# Single replacements in a nanobody against a FlgD/Vpr Ig-like domain

Target, from the FlgD/Vpr Ig-like domain-containing protein of a candidate division KSB1 bacterium: MRYQISEQGIVSLKIYNLLGQEVKLLLEKKQAPGVYSLKWNGMNNLGLSVPSGVYFLSIEVKNDKGVVFSQIKKMTLLR

Starting nanobody (VHH): QVQLVESGGGLVQPGRSLRLSCAASGYTISDKLVAWYRQAPGKQRELVASIYDADLTYYADSVKGRFTISRDNGKNTVYLQMNSLKPEDTAVYYCNVLPPSYWGQGTQVTVSS

Backbone model:
């Protein structure tokens, strides 16, 4: 999975299911502008495999003014 | 400055219909995951329906065939059409948008004879 950061801030990458439930916190740290790559191995926060289906990558960038960028991307997990 | 406003709730008799609206301002919801939740007295908030695009929707088993979620991106609004209402549908209905997670204040739906 690729993502682009246009403004420096705390970047939160999370996986959600179709029910809007958090499945995995992939990354939460400060990042400078740039293009980044990350992989999700199909496991939840407890390290358990999740079923095949549709999931969402949530991208949020936050600085001292609040959330300055947010995006959600659909993806399909095949098992 | 982001605001979600639910409307369309009310008191209706069983078997009637209501249409709820969730209007967003301060940001665009056309590329967001939008959901309707409800919370009845003494119960936990539960997911009713969600929509990402016209072909990717989810419905709780208790509302399948009766409720329809839809989106009007030109009005930055999501709707919940509720048909064949039952007393067990009585709850406060909330709109949720993700990401980031924003909630509206809720609209009361009461189904009673």

The site on the target lay mostly on strands, at Tyr16, Val54, Phe56, Ser58, Ile59, Glu60 and the stretch from Ser70 to Lys74. Loops added Leu18, Leu19, Gly20 and Val67. Both chains were numbered sequentially, without an antibody numbering scheme.

All structures and outcomes here came from a structure prediction model, and real binding may differ. Each candidate was built on the running best and compared with it. The first running best was the starting nanobody, which the model could not place reliably on the target.

## Candidate 1: p.Tyr58Asp

The replacement p.Tyr58Asp in the binder's CDR2 lowered predicted affinity. It exchanged a broad aromatic side chain for a short acidic one. Neither version had a dependable position on the target, so no contact could account for the drop. Tyr58 was kept.

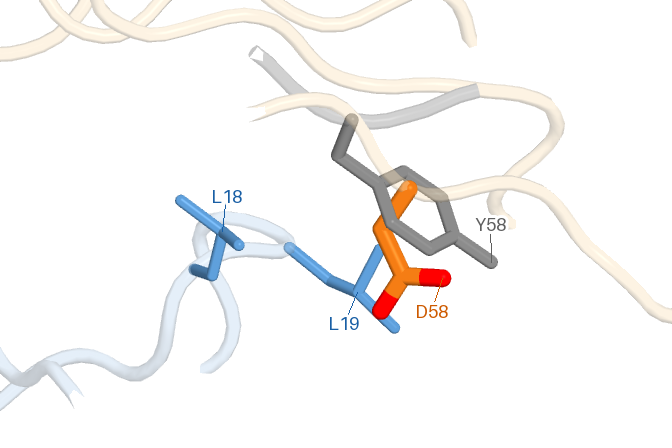
The binder's p.Tyr58Asp, with the old side chain in gray, the new one in orange, and target Leu18 and Leu19 in blue. Only one of the repeated predictions is pictured each time, with dashes for its possible hydrogen bonds; a bond that most other predictions lack is treated as absent in the text.

## Candidate 2: p.Pro100Ser

Predicted affinity was also lower with p.Pro100Ser in CDR3. Proline restricts the backbone, whereas serine allows more movement and adds a hydroxyl. With the complex uncertain before and after, the cause remained open, and the running best was unchanged.

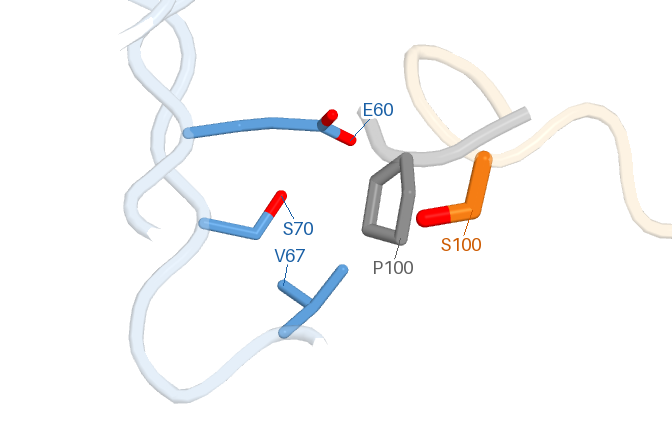
Close-up of p.Pro100Ser with target Glu60, Val67 and Ser70.

## Candidate 3: p.Tyr52Asp

In CDR2, p.Tyr52Asp gave lower predicted affinity and was set aside. Aspartate offers little nonpolar surface and is costly to bury, so losing the ring may have mattered. There was still no trustworthy interface against which to check that idea.

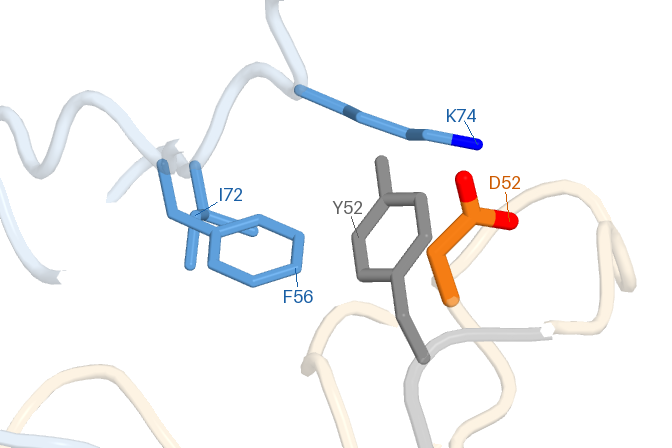
The replacement p.Tyr52Asp beside target Phe56, Ile72 and Lys74.

## Candidate 4: p.Leu98Tyr

With p.Leu98Tyr in CDR3, predicted affinity fell below that of the running best. A branched aliphatic side chain became a larger ring with a polar tip, but the binder's placement stayed unresolved and offered no explanation. Leu98 remained.

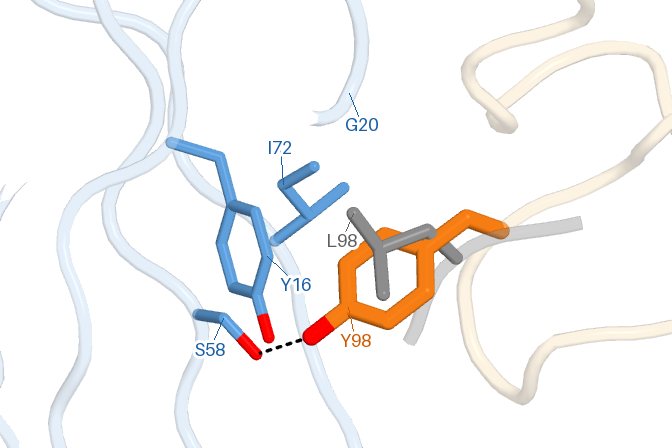
Target Tyr16, Gly20, Ser58 and Ile72 around p.Leu98Tyr.

## Candidate 5: p.Lys32Leu

The CDR1 replacement p.Lys32Leu led to lower predicted affinity and was dropped. It removed a positive charge and a hydrogen bond donor, leaving only hydrocarbon. Neither design docked convincingly enough to show whether either loss was responsible.

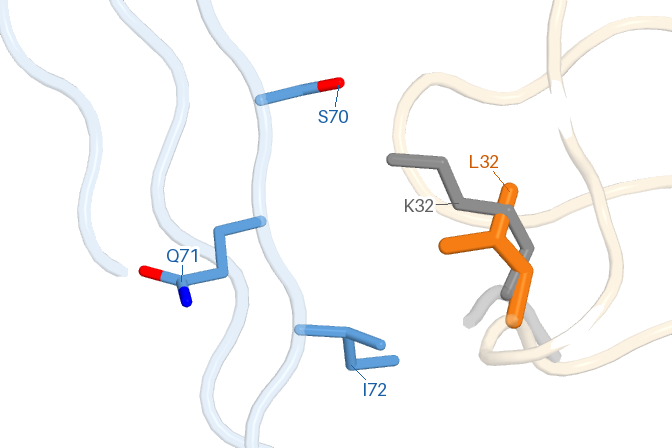
View of p.Lys32Leu with target Ser70, Gln71 and Ile72.

## Candidate 6: p.Tyr52Ile

Back in CDR2, p.Tyr52Ile lowered predicted affinity, and Tyr52 stayed. Isoleucine, unlike aspartate, is hydrophobic, so the two results hinted that hydrophobicity alone could not stand in for a flat ring. Again, there were no reliable contacts to support the inference.

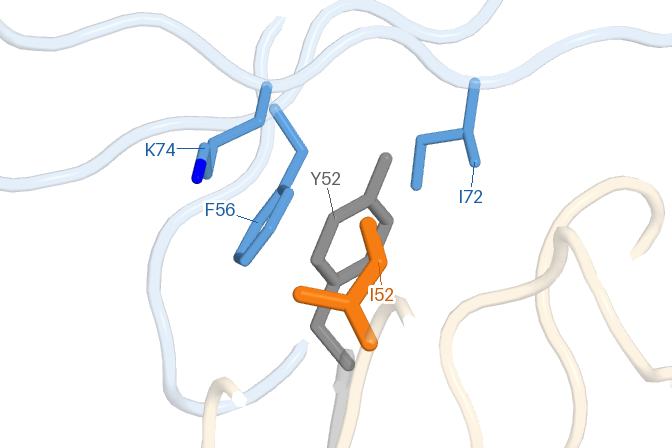
Close-up of p.Tyr52Ile with target Phe56, Ile72 and Lys74.

## Candidate 7: p.Asp31Val

Predicted affinity came out lower for p.Asp31Val in CDR1. Trading a carboxylate for a small nonpolar branch left the binder's orientation undetermined and the decline unexplained. The starting nanobody was still the running best.

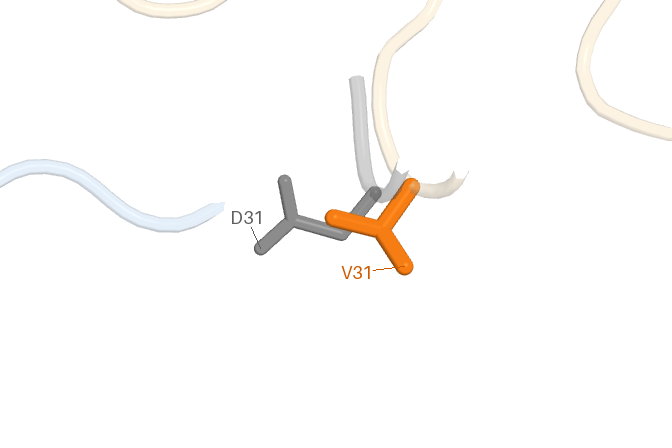
The replacement p.Asp31Val, with no target residue near enough to be drawn.

## Candidate 8: p.Leu33Tyr

The replacement p.Leu33Tyr in CDR1 made predicted affinity far higher. With Leu33 the model had found no settled arrangement, but with tyrosine a defined interface appeared. Binder Tyr33 hydrogen-bonded to the backbone of target Leu18 and Gly20, and rested against Gly20 and Phe56.

Tyrosine probably suited this spot because it could do two jobs. Glycine leaves its backbone accessible to a flat ring, and the hydroxyl can engage the loop's peptide groups, which leucine's side chain cannot. This candidate became the running best.

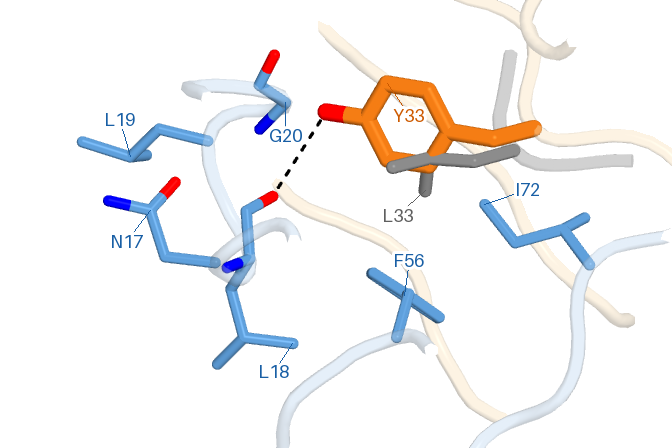
The replacement p.Leu33Tyr by target residues Asn17 to Gly20, Phe56 and Ile72.

## Candidate 9: p.Lys32Arg

Adding p.Lys32Arg next door in CDR1 gave much higher predicted affinity. Binder Lys32 had simply leaned on target Ser70, whereas Arg32 formed hydrogen bonds to both its backbone and its side chain. Elsewhere, binder Asp53 gained a salt bridge with target Lys74, and binder Pro99 came to rest against target Ser70.

Both side chains are positive, so the benefit likely came from arginine's flat guanidinium group, which can donate hydrogen bonds across a wider span and may have helped seat the neighbouring loops. Arg32 was carried forward with Tyr33.

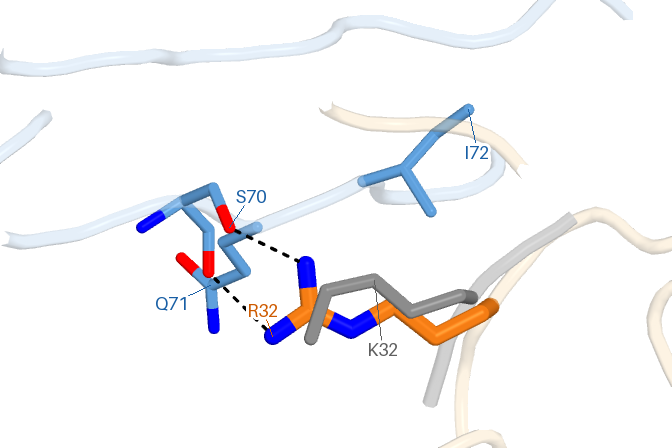
Target Ser70, Gln71 and Ile72 alongside p.Lys32Arg.

## Candidate 10: p.Pro99Asn

Predicted affinity was far lower after p.Pro99Asn in CDR3. Binder Pro99 had nestled among target Ser58, Glu60, Ser70, Gln71 and Ile72, with its backbone hydrogen-bonded to Ser70. Asn99 engaged only Ser58, through packing and a hydrogen bond.

The disturbance spread: binder Tyr52 lost its packing and hydrogen bond with target Ile72, and binder Pro100 left target Glu60. New contacts from binder Tyr33 to target Leu18 and from binder Leu98 to target Gly20 did not compensate. Proline's compact ring seemed to help organize the interface, and it was retained.

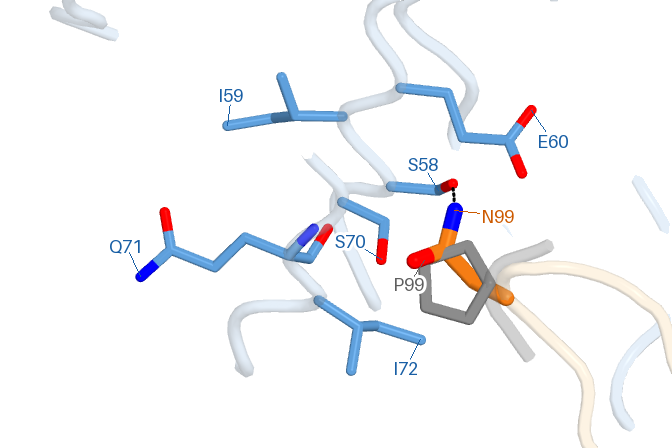
View of p.Pro99Asn among target Ser58, Glu60, Ser70, Gln71 and Ile72.

## Candidate 11: p.Pro100Ala

The adjacent replacement p.Pro100Ala sharply lowered predicted affinity. Binder Pro100 had lain against target Glu60, Val67 and Ser70, and with alanine the model could no longer position the nanobody with confidence. That left no new contacts from which to read a cause. The running best kept Pro100.

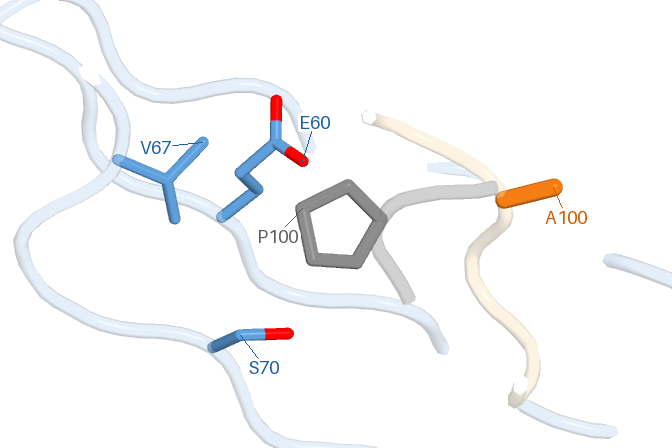
Close-up of p.Pro100Ala with target Glu60, Val67 and Ser70.

## Candidate 12: p.Pro99Tyr

With p.Pro99Tyr in CDR3, predicted affinity was much lower. Proline's close fit across the target strands bearing Ser58 and Ser70 gave way to an uncertain complex. As with asparagine, the loss of proline's shape and backbone restraint was a plausible cause, perhaps compounded here by bulk. The candidate was discarded.

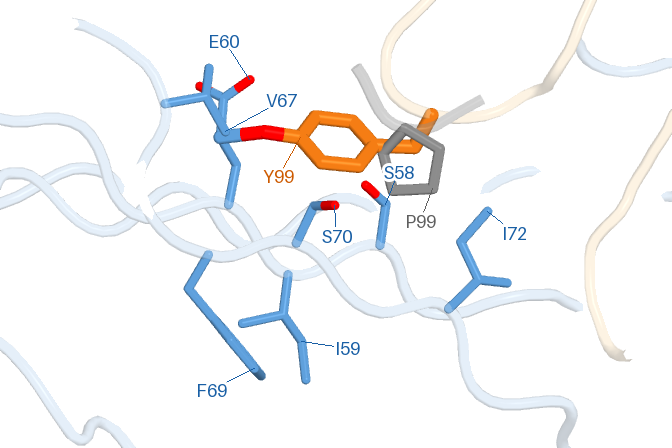
The replacement p.Pro99Tyr near target Ser58, Glu60, Val67, Phe69, Ser70 and Ile72.

## Candidate 13: p.Pro100Gly

The CDR3 replacement p.Pro100Gly left predicted affinity about unchanged. Where proline had met target Glu60, Val67 and Ser70, Gly100 only grazed Glu60. Binder Pro99 also lost its packing against target Ser58 and Glu60 and its backbone hydrogen bond to Ser70, while binder Tyr102 gained a hydrogen bond to target Glu60.

Glycine can adopt backbone angles that are unfavorable for alanine or serine, so the loop may have found an alternative fit. The contacts alone did not explain why so many losses were tolerated. The running best stayed as it was.

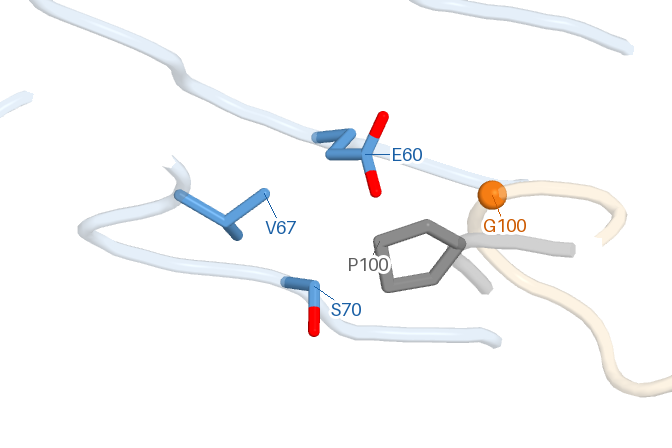
Target Glu60, Val67 and Ser70 around p.Pro100Gly.

## Candidate 14: p.Ser101Arg

Higher predicted affinity followed p.Ser101Arg in CDR3. Binder Ser101 had made no consistent contact with the target, whereas Arg101 hydrogen-bonded to the backbone of target Gly20. Arginine's length probably let it reach a carbonyl that serine could not, adding a hold on the loop already engaged by binder Tyr33. Arg101 joined Arg32 and Tyr33 in the running best.

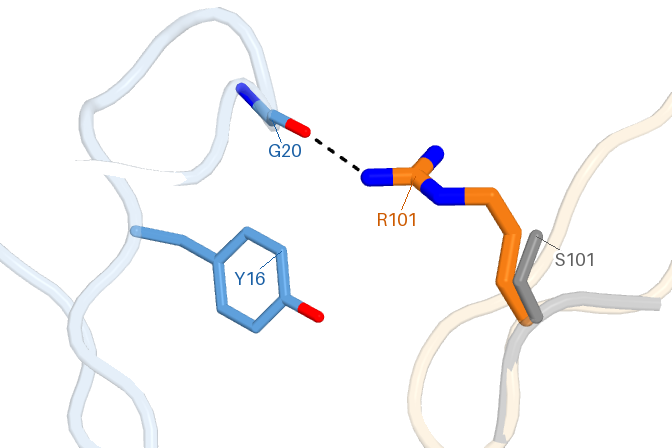
View of p.Ser101Arg with target Tyr16 and Gly20.

## Candidate 15: p.Arg32Tyr

In CDR1, p.Arg32Tyr produced far lower predicted affinity. Like arginine, Tyr32 hydrogen-bonded to the backbone and side chain of target Ser70, and it added packing against Ser70, Gln71 and Ile72. Binder Tyr52 gained a hydrogen bond to the backbone of target Lys74, while binder Pro100 lost touch with target Ser70.

These contacts did not account for so large a fall. Since leucine had also done worse than lysine here, positive charge may have mattered, although no salt bridge from this position was seen. Arg32 was kept.

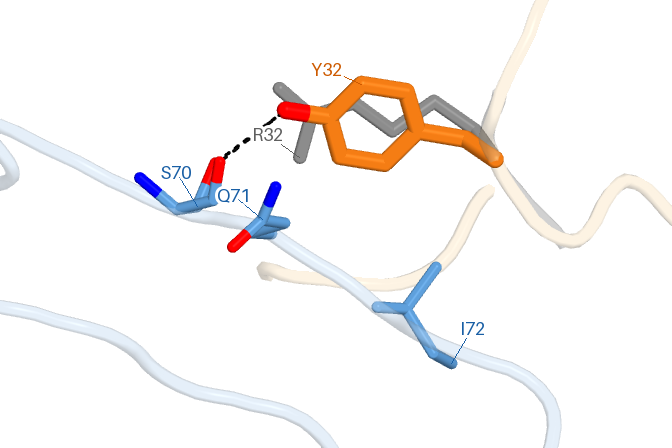
Close-up of p.Arg32Tyr with target Ser70, Gln71 and Ile72.

## Candidate 16: p.Tyr52Phe

Predicted affinity held roughly level with p.Tyr52Phe in CDR2. Both rings lay against target Phe56, Ile72, Lys73 and Lys74, but phenylalanine lacked tyrosine's hydrogen bond to the Ile72 backbone. Together with the aspartate and isoleucine results in the starting nanobody, this suggested that the ring mattered more than the hydroxyl. The running best retained Tyr52.

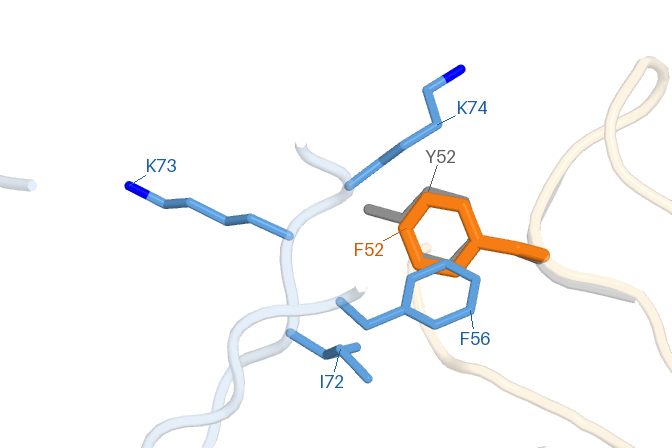
The replacement p.Tyr52Phe beside target Phe56, Ile72, Lys73 and Lys74.

## Candidate 17: p.Pro99His

The replacement p.Pro99His in CDR3 drove predicted affinity far lower and was not adopted. Proline had packed across the target strands and hydrogen-bonded to target Ser70, but the histidine variant had no dependable placement. As with asparagine and tyrosine, a side chain able to form hydrogen bonds apparently could not replace a small, rigid, nonpolar ring.

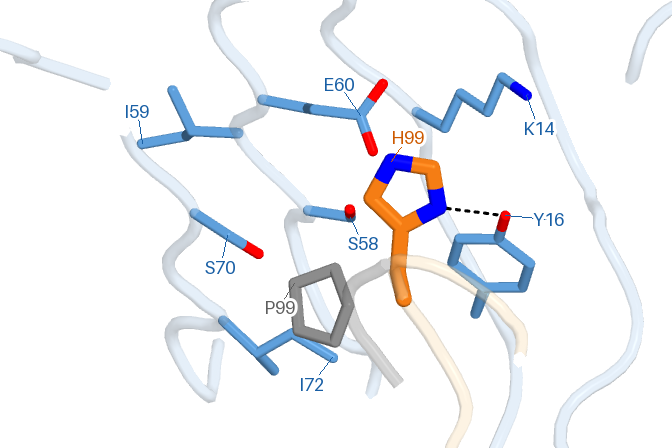
View of p.Pro99His with target Lys14, Tyr16, Ser58, Glu60, Ser70 and Ile72.

## The design with p.Lys32Arg, p.Leu33Tyr and p.Ser101Arg

Candidate 14 was the overall best, with a confidently modelled interface and far higher predicted affinity than the starting nanobody.

Final sequence: QVQLVESGGGLVQPGRSLRLSCAASGYTISDRYVAWYRQAPGKQRELVASIYDADLTYYADSVKGRFTISRDNGKNTVYLQMNSLKPEDTAVYYCNVLPPRYWGQGTQVTVSS

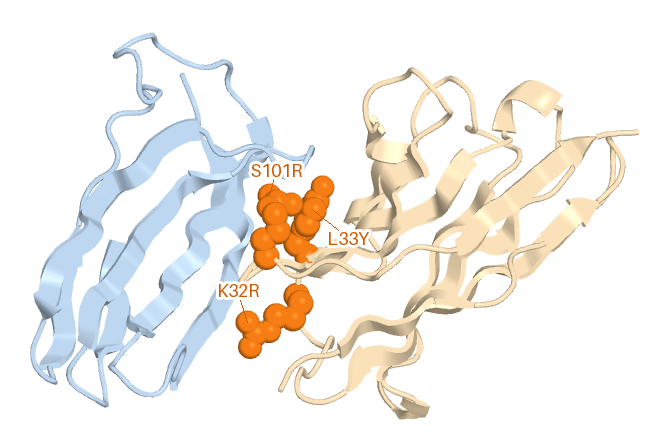
The whole final complex, with the target in pale blue, the binder in pale orange, and the side chains changed from the start as orange spheres.

## What the predictions favored against this target

The predictions favored side chains that could hydrogen-bond to the target's exposed backbone. On the binder, that meant tyrosine at position 33 for target Leu18 and Gly20, with its ring also meeting Phe56, arginine at 32 for target Ser70, and arginine at 101 for target Gly20. The two CDR1 replacements brought the largest gains.

Across the strands, they favored proline at binder position 99 and an aromatic ring, tyrosine or phenylalanine, at 52. Position 100 accepted proline or glycine. The rest of the modelled interface paired binder Asp53 with target Lys74, binder Leu98 with target Tyr16 and Ile72, binder Leu56 with target Leu18 and Phe56, and binder Tyr58 and framework Leu47 with target Leu19. Of these, Leu47, Asp53 and Leu56 were never varied.

The clearest choices to avoid in the binder were asparagine, tyrosine or histidine at 99, alanine at 100, and tyrosine at 32, where extra contacts came with much lower predicted affinity. Valine at 31, leucine at 32, aspartate or isoleucine at 52, aspartate at 58, tyrosine at 98 and serine at 100 were also disfavored, though they were tried only before the nanobody had a defined place on the target.